Nanobody variants against proline dipeptidase PepQ

The target is proline dipeptidase PepQ from Mycoplasmoidales, possibly a single domain of it: MQLYEIKKSKFYSKVFEINSKAQVSKIIEDLKKQHKKASHICSAFVFRDDQGFLNSGYSDDKEPKGSAGLPLWNLISKHNLSNVLIVSIRYFGGVKLGKGPLMRAYLNSGKIALEAYLNN

The starting nanobody, numbered sequentially rather than by an antibody scheme, is: QVQLQESGGGLVQAGGSLRLSCAVSGSIFSIALMGWYRQAPGKQREFVASITTLGSTNYRDSVKGRFTISRDNAKNTVYLQMNSLKPEDTAVYYCNAVRLGPLPGIIEDEYWGQGTQVTVSS

Predicted complex (target, then binder):
């Protein structure tokens, strides 16, 4: 996973290839088990089903509405990606971010993971 | 304004190869998720392959290893190289261009070609 750090919070991120909603759910469930001390496990995804319909969504996982999942979705939409799940896992460091800085943190965390994914 | 024009279809024997082309007029090519779909008579349209502007590809499981999607940005054209063709690949093949919207579930733009017939004889 890639690490982004700001104001004592640590954001661990990765891009996963996925073909189904079941894969999304499995990956998130496994990450919850692996990261029991994480404050938030946020995500955005898109994939095509066998009929070619795009299925998409995001999760803020108890962050303020639109502050985590939507920045991750914006990376997907900006690049018109398909069949990916972007996850950013936050360990809260004791310093609160306002909504604007928080959205930028999730965006930067997602960017680092996406860059690592595209360079492989 | 935006048009997608497929070509390269035809009749081929099983085991043969075809290369489909999709020429895209307009500026959407540089930003769109490009894809190939197919529809056999009496069946629902199905996904075949897609390629992002960054070159990432996805394929229907039944065509993996046989079909290759690629893009030529200088010609605003997407290709589908189809090898080891089977009778079950017989369908009308459609080119598609999609631009994702600002929220999940929203499509900003979507365009379809008129299709090109592929027929694989046994």
């Amino acid at each position: 996973m890639q690490l982004y750090e700001i104001k004592k919070s640590k954001f661990y991120s990765k891009v996963f290839e996925i073909n189904s909603k079941a894969q999304v759910s499995k990956i998130i469930e496994d990450l919850k088990k692996q990261h029991k001390k994480a404050s938030h496990i946020c995500s955005a995804f898109v994939f095509r089903d066998d009929q070619g319909f795009l299925n998409s969504g995001y999760s803020d996982d108890k962050e303020p509405k639109g502050s985590a999942g939507l920045p991750l979705w914006n990376l997907i939409s900006k690049h018109n990606l398909s069949n990916v799940l972007i996850v950013s896992i936050r360990y809260f460091g004791g310093v609160k971010l306002g909504k604007g800085p928080l959205m930028r943190a999730y965006l930067n965390s997602g960017k680092i993971a996406l860059e690592a994914y595209l360079n492989n | 304004q935006v048009q997608l024009q497929e070509s390269g279809g035809g009749l081929v024997q099983a085991g043969g190869s075809l290369r489909l082309s999709c020429a895209v007029s307009g500026s959407i090519f540089s930003i769109a998720l490009m894809g190939w779909y197919r529809q056999a008579p009496g069946k629902q349209r199905e996904f075949v392959a897609s390629i992002t502007t960054l070159g990432s590809t996805n394929y229907r499981d039944s065509v993996k290893g046989r079909f290759t999607i690629s893009r030529d940005n200088a010609k605003n054209t997407v290709y589908l190289q189809m090898n080891s063709l089977k009778p079950e690949d017989t369908a009308v093949y459609y080119c598609n261009a999609v631009r994702l919207g600002p929220l999940p579930g929203i499509i900003e733009d979507e365009y379809w070609g008129q299709g090109t017939q592929v027929t694989v004889s046994s």

Every structure and outcome here comes from a computer prediction, with nothing measured in a lab.

1. What happens when the binder's CDR3 loop takes the swaps p.Leu100Ser and p.Pro104Met? The variant ranks far worse than the starting design, which remains the template, or best design so far. Leu100 normally rests against the target's Trp73, Ile76, Ser77 and Asn80, and Pro104 against its Ser56, Gly57, Tyr58 and Trp73. The variant cannot be placed reliably, and either swap could be responsible.

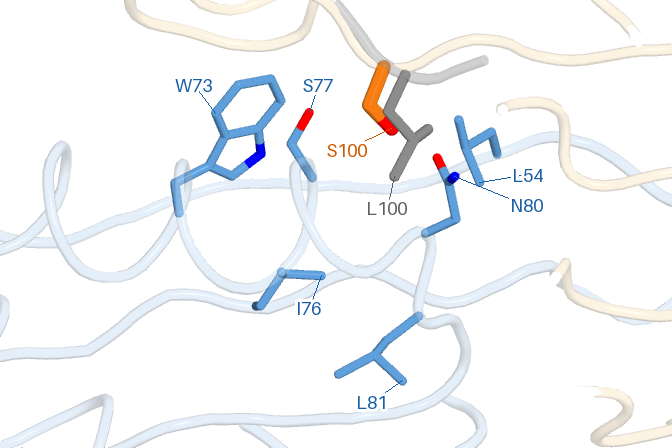
The p.Leu100Ser swap near target Trp73, Ile76, Ser77 and Asn80, with the old side chain gray, the new one orange and target residues blue. These views use one predicted model apiece and draw its polar contacts as dashes; the discussion ignores those that don't recur across predictions.

2. How does p.Leu33Phe fare in CDR1? The predicted effect is negative. Leucine lies against target Ser82, and phenylalanine reaches target Arg48 as well. A bulky ring may suit these polar neighbors poorly despite the added contact.

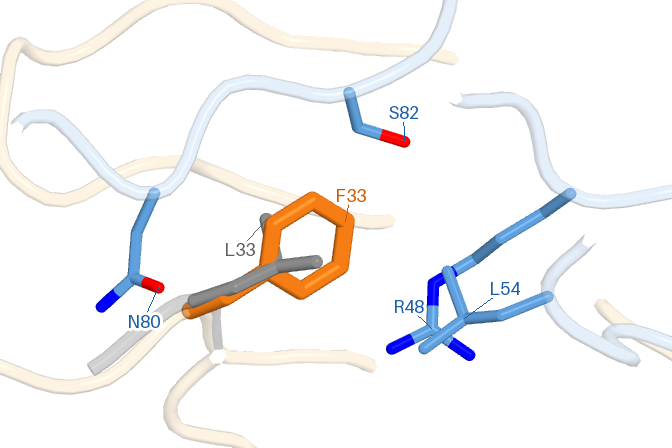
The p.Leu33Phe swap beside target Arg48 and Ser82.

3. What does p.Leu54Phe do in CDR2? This variant ranks better and becomes the template. Leucine packs against target Leu118, whereas phenylalanine also spans target His79 and Leu81. The binder's Thr52 loses its packing on Leu81, but the ring probably covers this largely hydrophobic patch more fully.

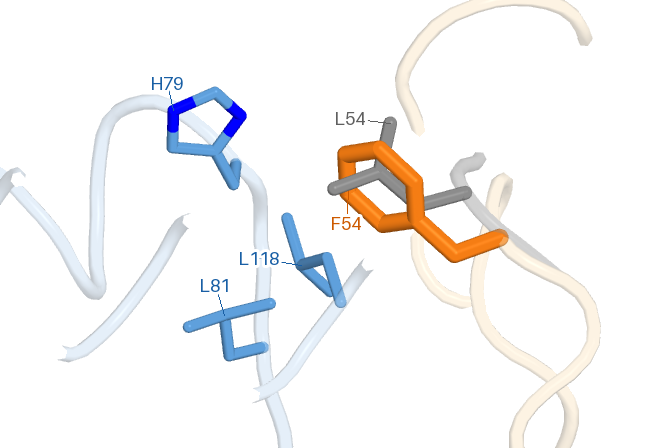
The p.Leu54Phe swap among target His79, Leu81 and Leu118.

4. What follows from combining p.Phe54Leu with p.Pro104Tyr? The binder is predicted to bind much more weakly. No dependable pose emerges to show what replaces the contacts of either residue. Since Leu54 has a defined pose in the starting design, suspicion falls on Tyr104, which may not fit where compact proline meets target Gly57 and Trp73.

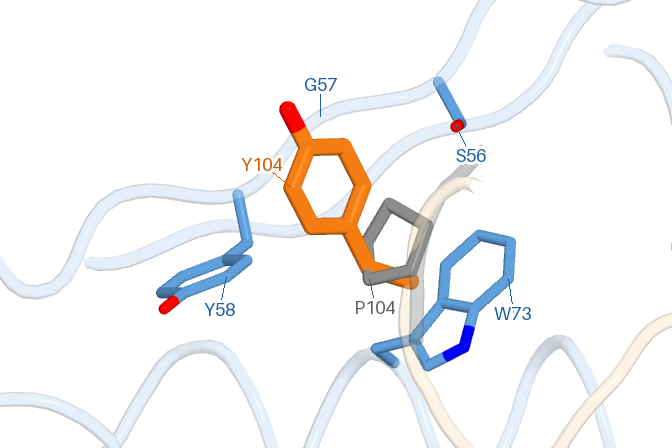
The p.Pro104Tyr swap near target Ser56, Gly57, Tyr58 and Trp73.

5. And if p.Phe54Leu comes with p.Ile31Val in CDR1? The pair ranks worse than the template. Valine keeps the backbone hydrogen bond from position 31 to target Asn80. Leucine holds on to target His79 and Leu118 but leaves Leu81 to the binder's Thr52, so the missing ring is the likelier cause.

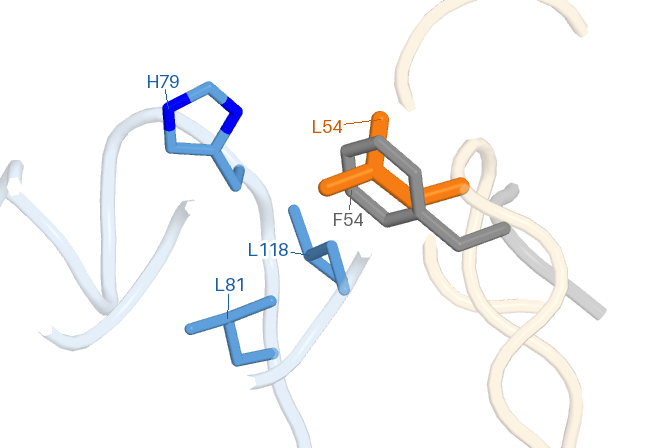
The p.Phe54Leu swap beside target His79, Leu81 and Leu118.

6. How does CDR3 respond to p.Leu103Asp with p.Pro104His? The predicted effect is strongly negative. In the template, Leu103 only grazes target Leu70 and Trp73, while Pro104 sits snugly on the neighboring strand. The variant's position is uncertain. Charge beside a hydrophobic surface, the loss of proline's rigidity, or both could be to blame.

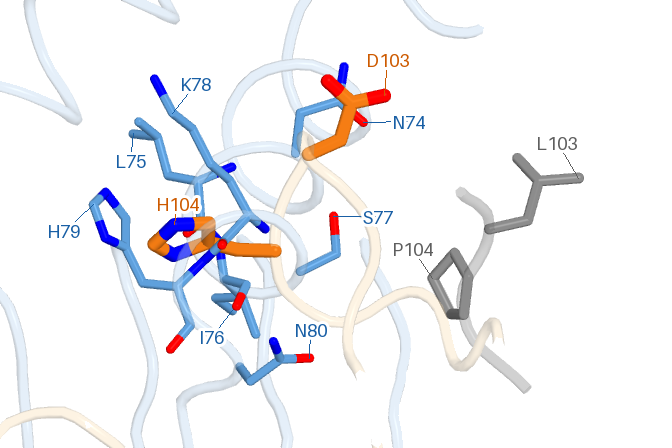
The p.Leu103Asp and p.Pro104His variant laid onto the earlier design's pose, with target residues Asn74 through Asn80.

7. What comes of p.Thr52Val in CDR2 together with p.Gly101Arg in CDR3? They rank far worse. Thr52 has just a glancing contact with target Asn80, Leu81 and Ser82, while Gly101 hydrogen-bonds through its backbone to target Trp73. Arginine might crowd that close approach, but with no reliable pose and two swaps, this remains a guess.

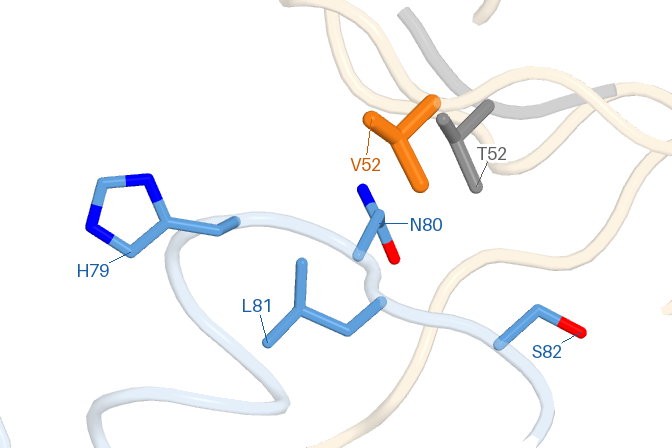
The p.Thr52Val swap near target Asn80, Leu81 and Ser82.

8. Where do p.Thr53Val in CDR2 and p.Leu103Tyr in CDR3 leave the design? It is predicted to bind more tightly, and the template takes on both swaps. Position 53 only brushes target His79 before and after. Tyr103 turns leucine's marginal contact into real packing on target Leu70, a plausible source of the gain, though neither swap is tested alone.

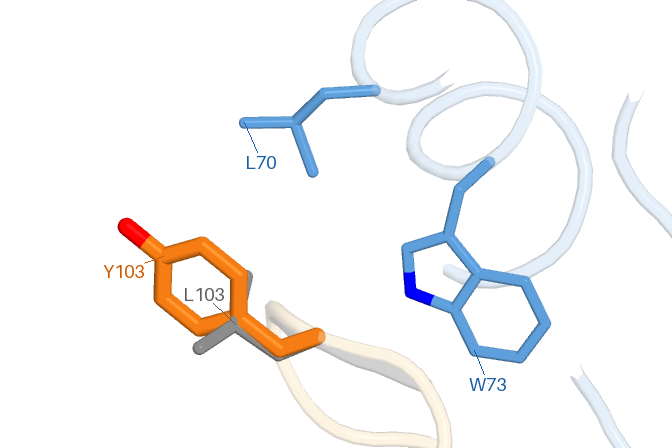
The p.Leu103Tyr swap beside target Leu70 and Trp73.

9. What does p.Phe54Leu do by itself on this template? Its predicted effect is large and negative. Leucine retains packing on target Leu118 but gives up His79 and Leu81. With nothing else swapped, this supports the idea that the patch needs the ring's broader surface.

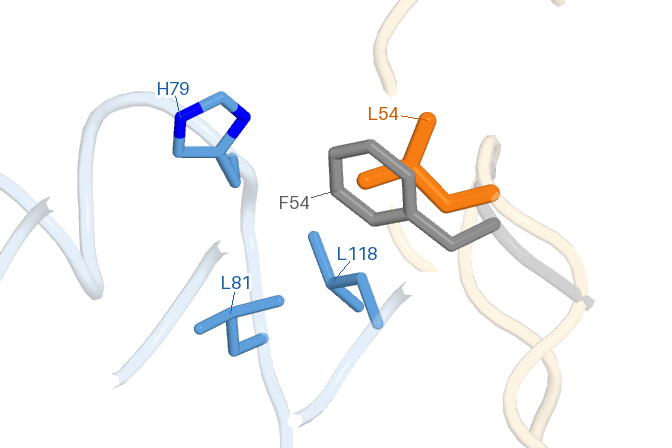
The p.Phe54Leu swap facing target His79, Leu81 and Leu118.

10. How do the CDR3 charge swaps p.Arg99Glu and p.Ile107Arg turn out? The variant ranks far worse and has no trustworthy pose. In the template, Arg99 hardly reaches target Asn80, and Ile107 hardly reaches the target's Leu54. Such faint contacts do not explain the result, although a change in loop shape might.

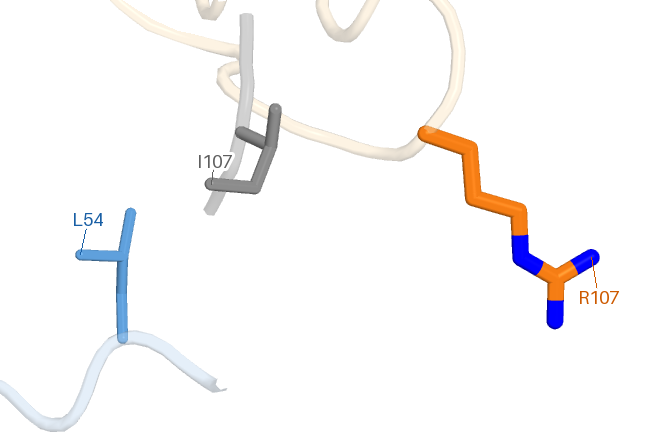
The p.Ile107Arg swap near target Leu54, with the variant laid onto the earlier design's pose.

11. What is the effect of p.Leu33Asp in CDR1? Predicted binding is much weaker. Aspartate trades leucine's packing on target Ser82 for a hydrogen bond to it and a salt bridge with target Arg48. Elsewhere, the binder's Thr52 settles against Ser82, Val98 and Pro102 gain backbone hydrogen bonds, and Leu100 loses target Ile76. These mostly attractive contacts do not account for the drop.

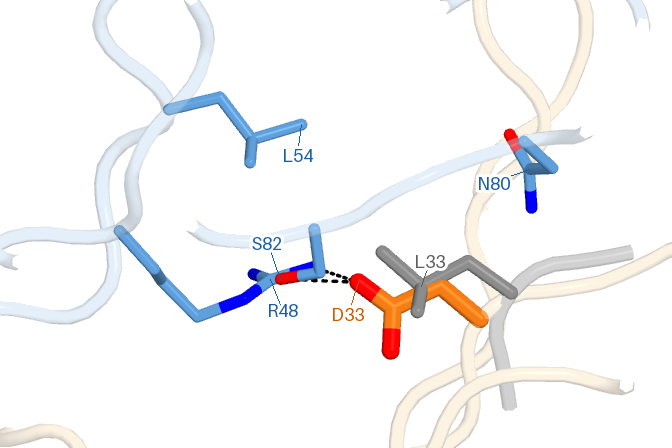
The p.Leu33Asp swap beside target Arg48 and Ser82.

12. What happens with p.Val98Gln and p.Leu100Phe in CDR3? The result ranks far worse. Position 98 stays at the fringe, while Phe100 gives up target Ile76 and gains target Val46, Leu54 and a backbone hydrogen bond to Ser77. The binder's Leu33 and Tyr37 lose their hold on target Ser82 and Gly52, respectively, and its Asp61 nears the like-charged target Asp50. The larger side chains may be shifting the whole binder.

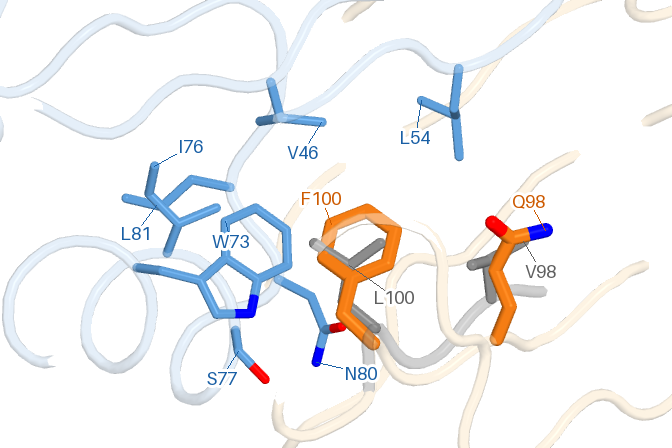
The p.Val98Gln and p.Leu100Phe swaps near target Val46, Leu54, Trp73, Ile76, Ser77 and Asn80.

13. What if p.Leu33Asp is paired with p.Thr52Gly in CDR2? The predicted effect is positive, and both swaps enter the template. Asp33 again bridges to target Arg48, while the binder's Gly52 only skims target Ser82. Binder Ser50 now packs and hydrogen-bonds with Arg48, and Phe47 meets target Gln51, though Tyr37 loses target Gly52 and Asn58 loses packing on target Asn83. Because aspartate alone ranks far worse, removing the threonine side chain seems to let this region settle around Arg48. Glycine alone is untested.

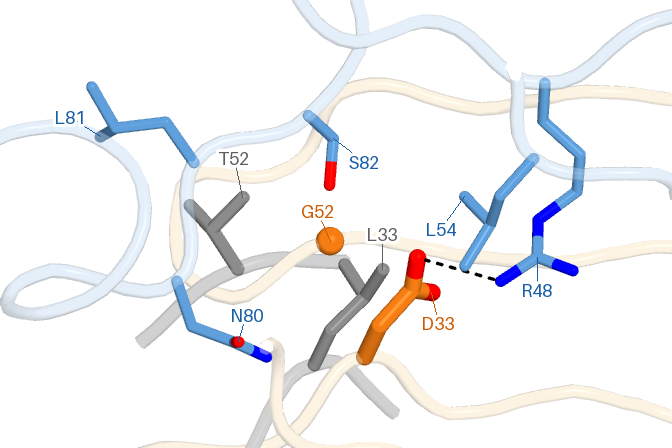
The p.Leu33Asp and p.Thr52Gly swaps near target Arg48, Leu81 and Ser82.

14. How do p.Ala32Leu in CDR1 and p.Gly105Leu in CDR3 compare with the template? Together they rank far worse. Position 32 remains marginal at target Asn80, but Leu105 loses glycine's backbone hydrogen bond to target Ser56 and finds no stable partner. Despite a few new contacts elsewhere, Pro104 also slips off Ser56 and Leu100 off target Trp73, suggesting that a side chain at 105 distorts the loop.

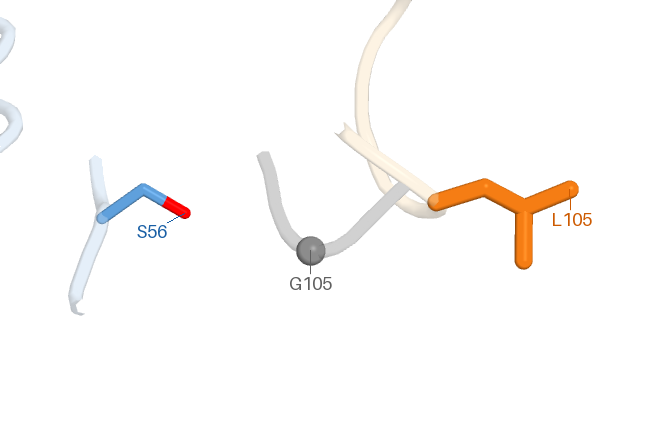
The p.Gly105Leu swap beside target Ser56.

15. What about p.Phe54Leu alongside p.Tyr59Arg, both in CDR2? This variant is predicted to bind more weakly. Either residue at 54 packs on target Leu81 and Leu118, and either residue at 59 scarcely meets target Asp50. The unchanged partners offer no explanation, although the direction matches the earlier returns to leucine.

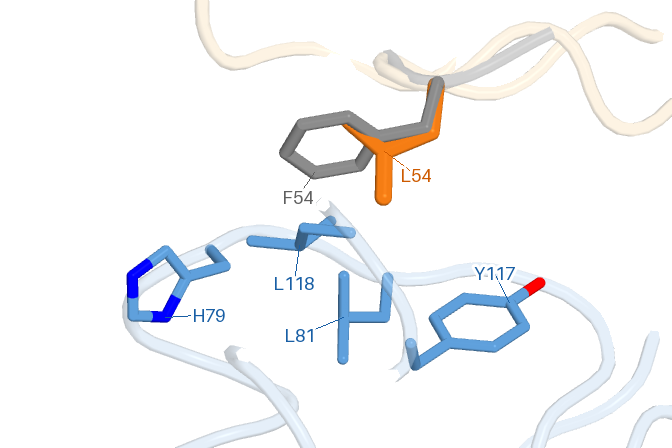
The p.Phe54Leu swap near target His79, Leu81, Tyr117 and Leu118.

16. How does the design respond to p.Phe54Asp? It ranks far worse. The ring's packing on target Leu81 and Leu118 gives way to faint contact with Leu81 and Ser82, and the binder's Asn58 loses its hydrogen bond to the backbone of target Arg48. A short, charged side chain is probably a poor match for two leucines.

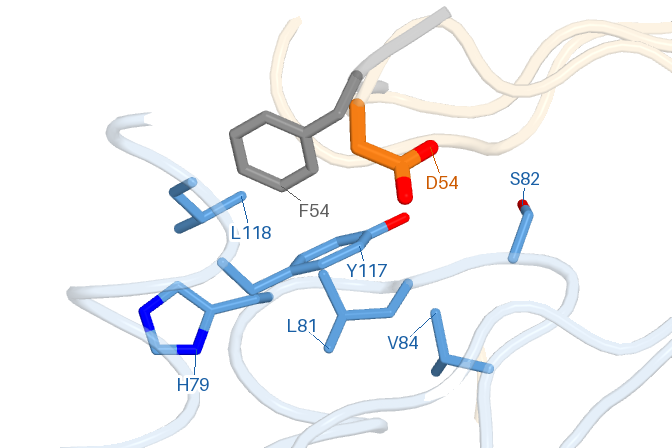
The p.Phe54Asp swap near target Leu81, Ser82 and Leu118.

17. What do p.Val53Lys in CDR2 and p.Pro102Gly in CDR3 bring? Their predicted effect is negative. Position 53 stays loosely beside target His79 and position 102 loosely beside target Leu70, Trp73 and Asn74, while Tyr103 gains packing on target Tyr58. The contacts reveal no clear cause, though glycine may loosen the loop.

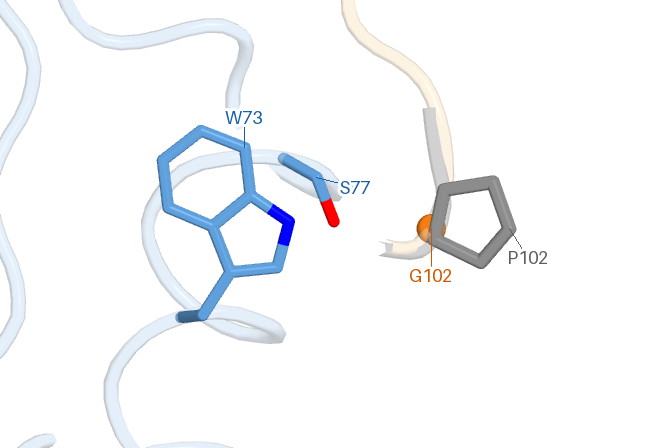
The p.Pro102Gly swap near target Trp73 and Ser77.

The best design overall is variant 13, which carries p.Leu33Asp, p.Thr52Gly, p.Thr53Val, p.Leu54Phe and p.Leu103Tyr. It ranks far better than the start and has a confidently predicted interface. Its sequence is: QVQLQESGGGLVQAGGSLRLSCAVSGSIFSIADMGWYRQAPGKQREFVASIGVFGSTNYRDSVKGRFTISRDNAKNTVYLQMNSLKPEDTAVYYCNAVRLGPYPGIIEDEYWGQGTQVTVSS

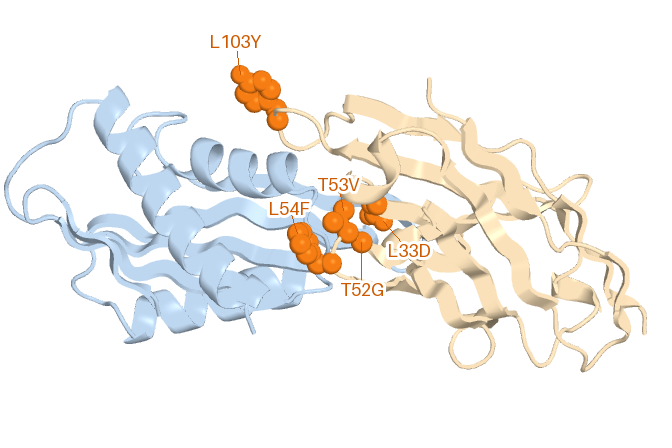
The whole final complex, with the target pale blue, the binder pale orange and the side chains that differ from the start as orange spheres.

Against this target, the predictions favor an aromatic ring at binder position 54, covering target Leu81 and Leu118. In CDR3 they favor keeping Leu100 against target Trp73, Ser77 and Asn80, and Pro104 against the target's Ser56 to Tyr58 strand. Glycines at 101 and 105 supply backbone hydrogen bonds to target Trp73 and Ser56, and Tyr103, introduced with Val53, adds packing on target Leu70. Most CDR3 evidence comes from paired swaps, so each position's share is uncertain.

Around target Arg48, the predictions favor polar partners: the binder's Asp33, Tyr37, Ser50 and Asn58, with framework Phe47 packed alongside. Asp33 is favored only in the company of glycine at 52. The changes to avoid are leucine or aspartate at 54, phenylalanine at 33, aspartate at 33 while Thr52 remains, and probably any replacement of Leu100, Gly101, Pro104 or Gly105.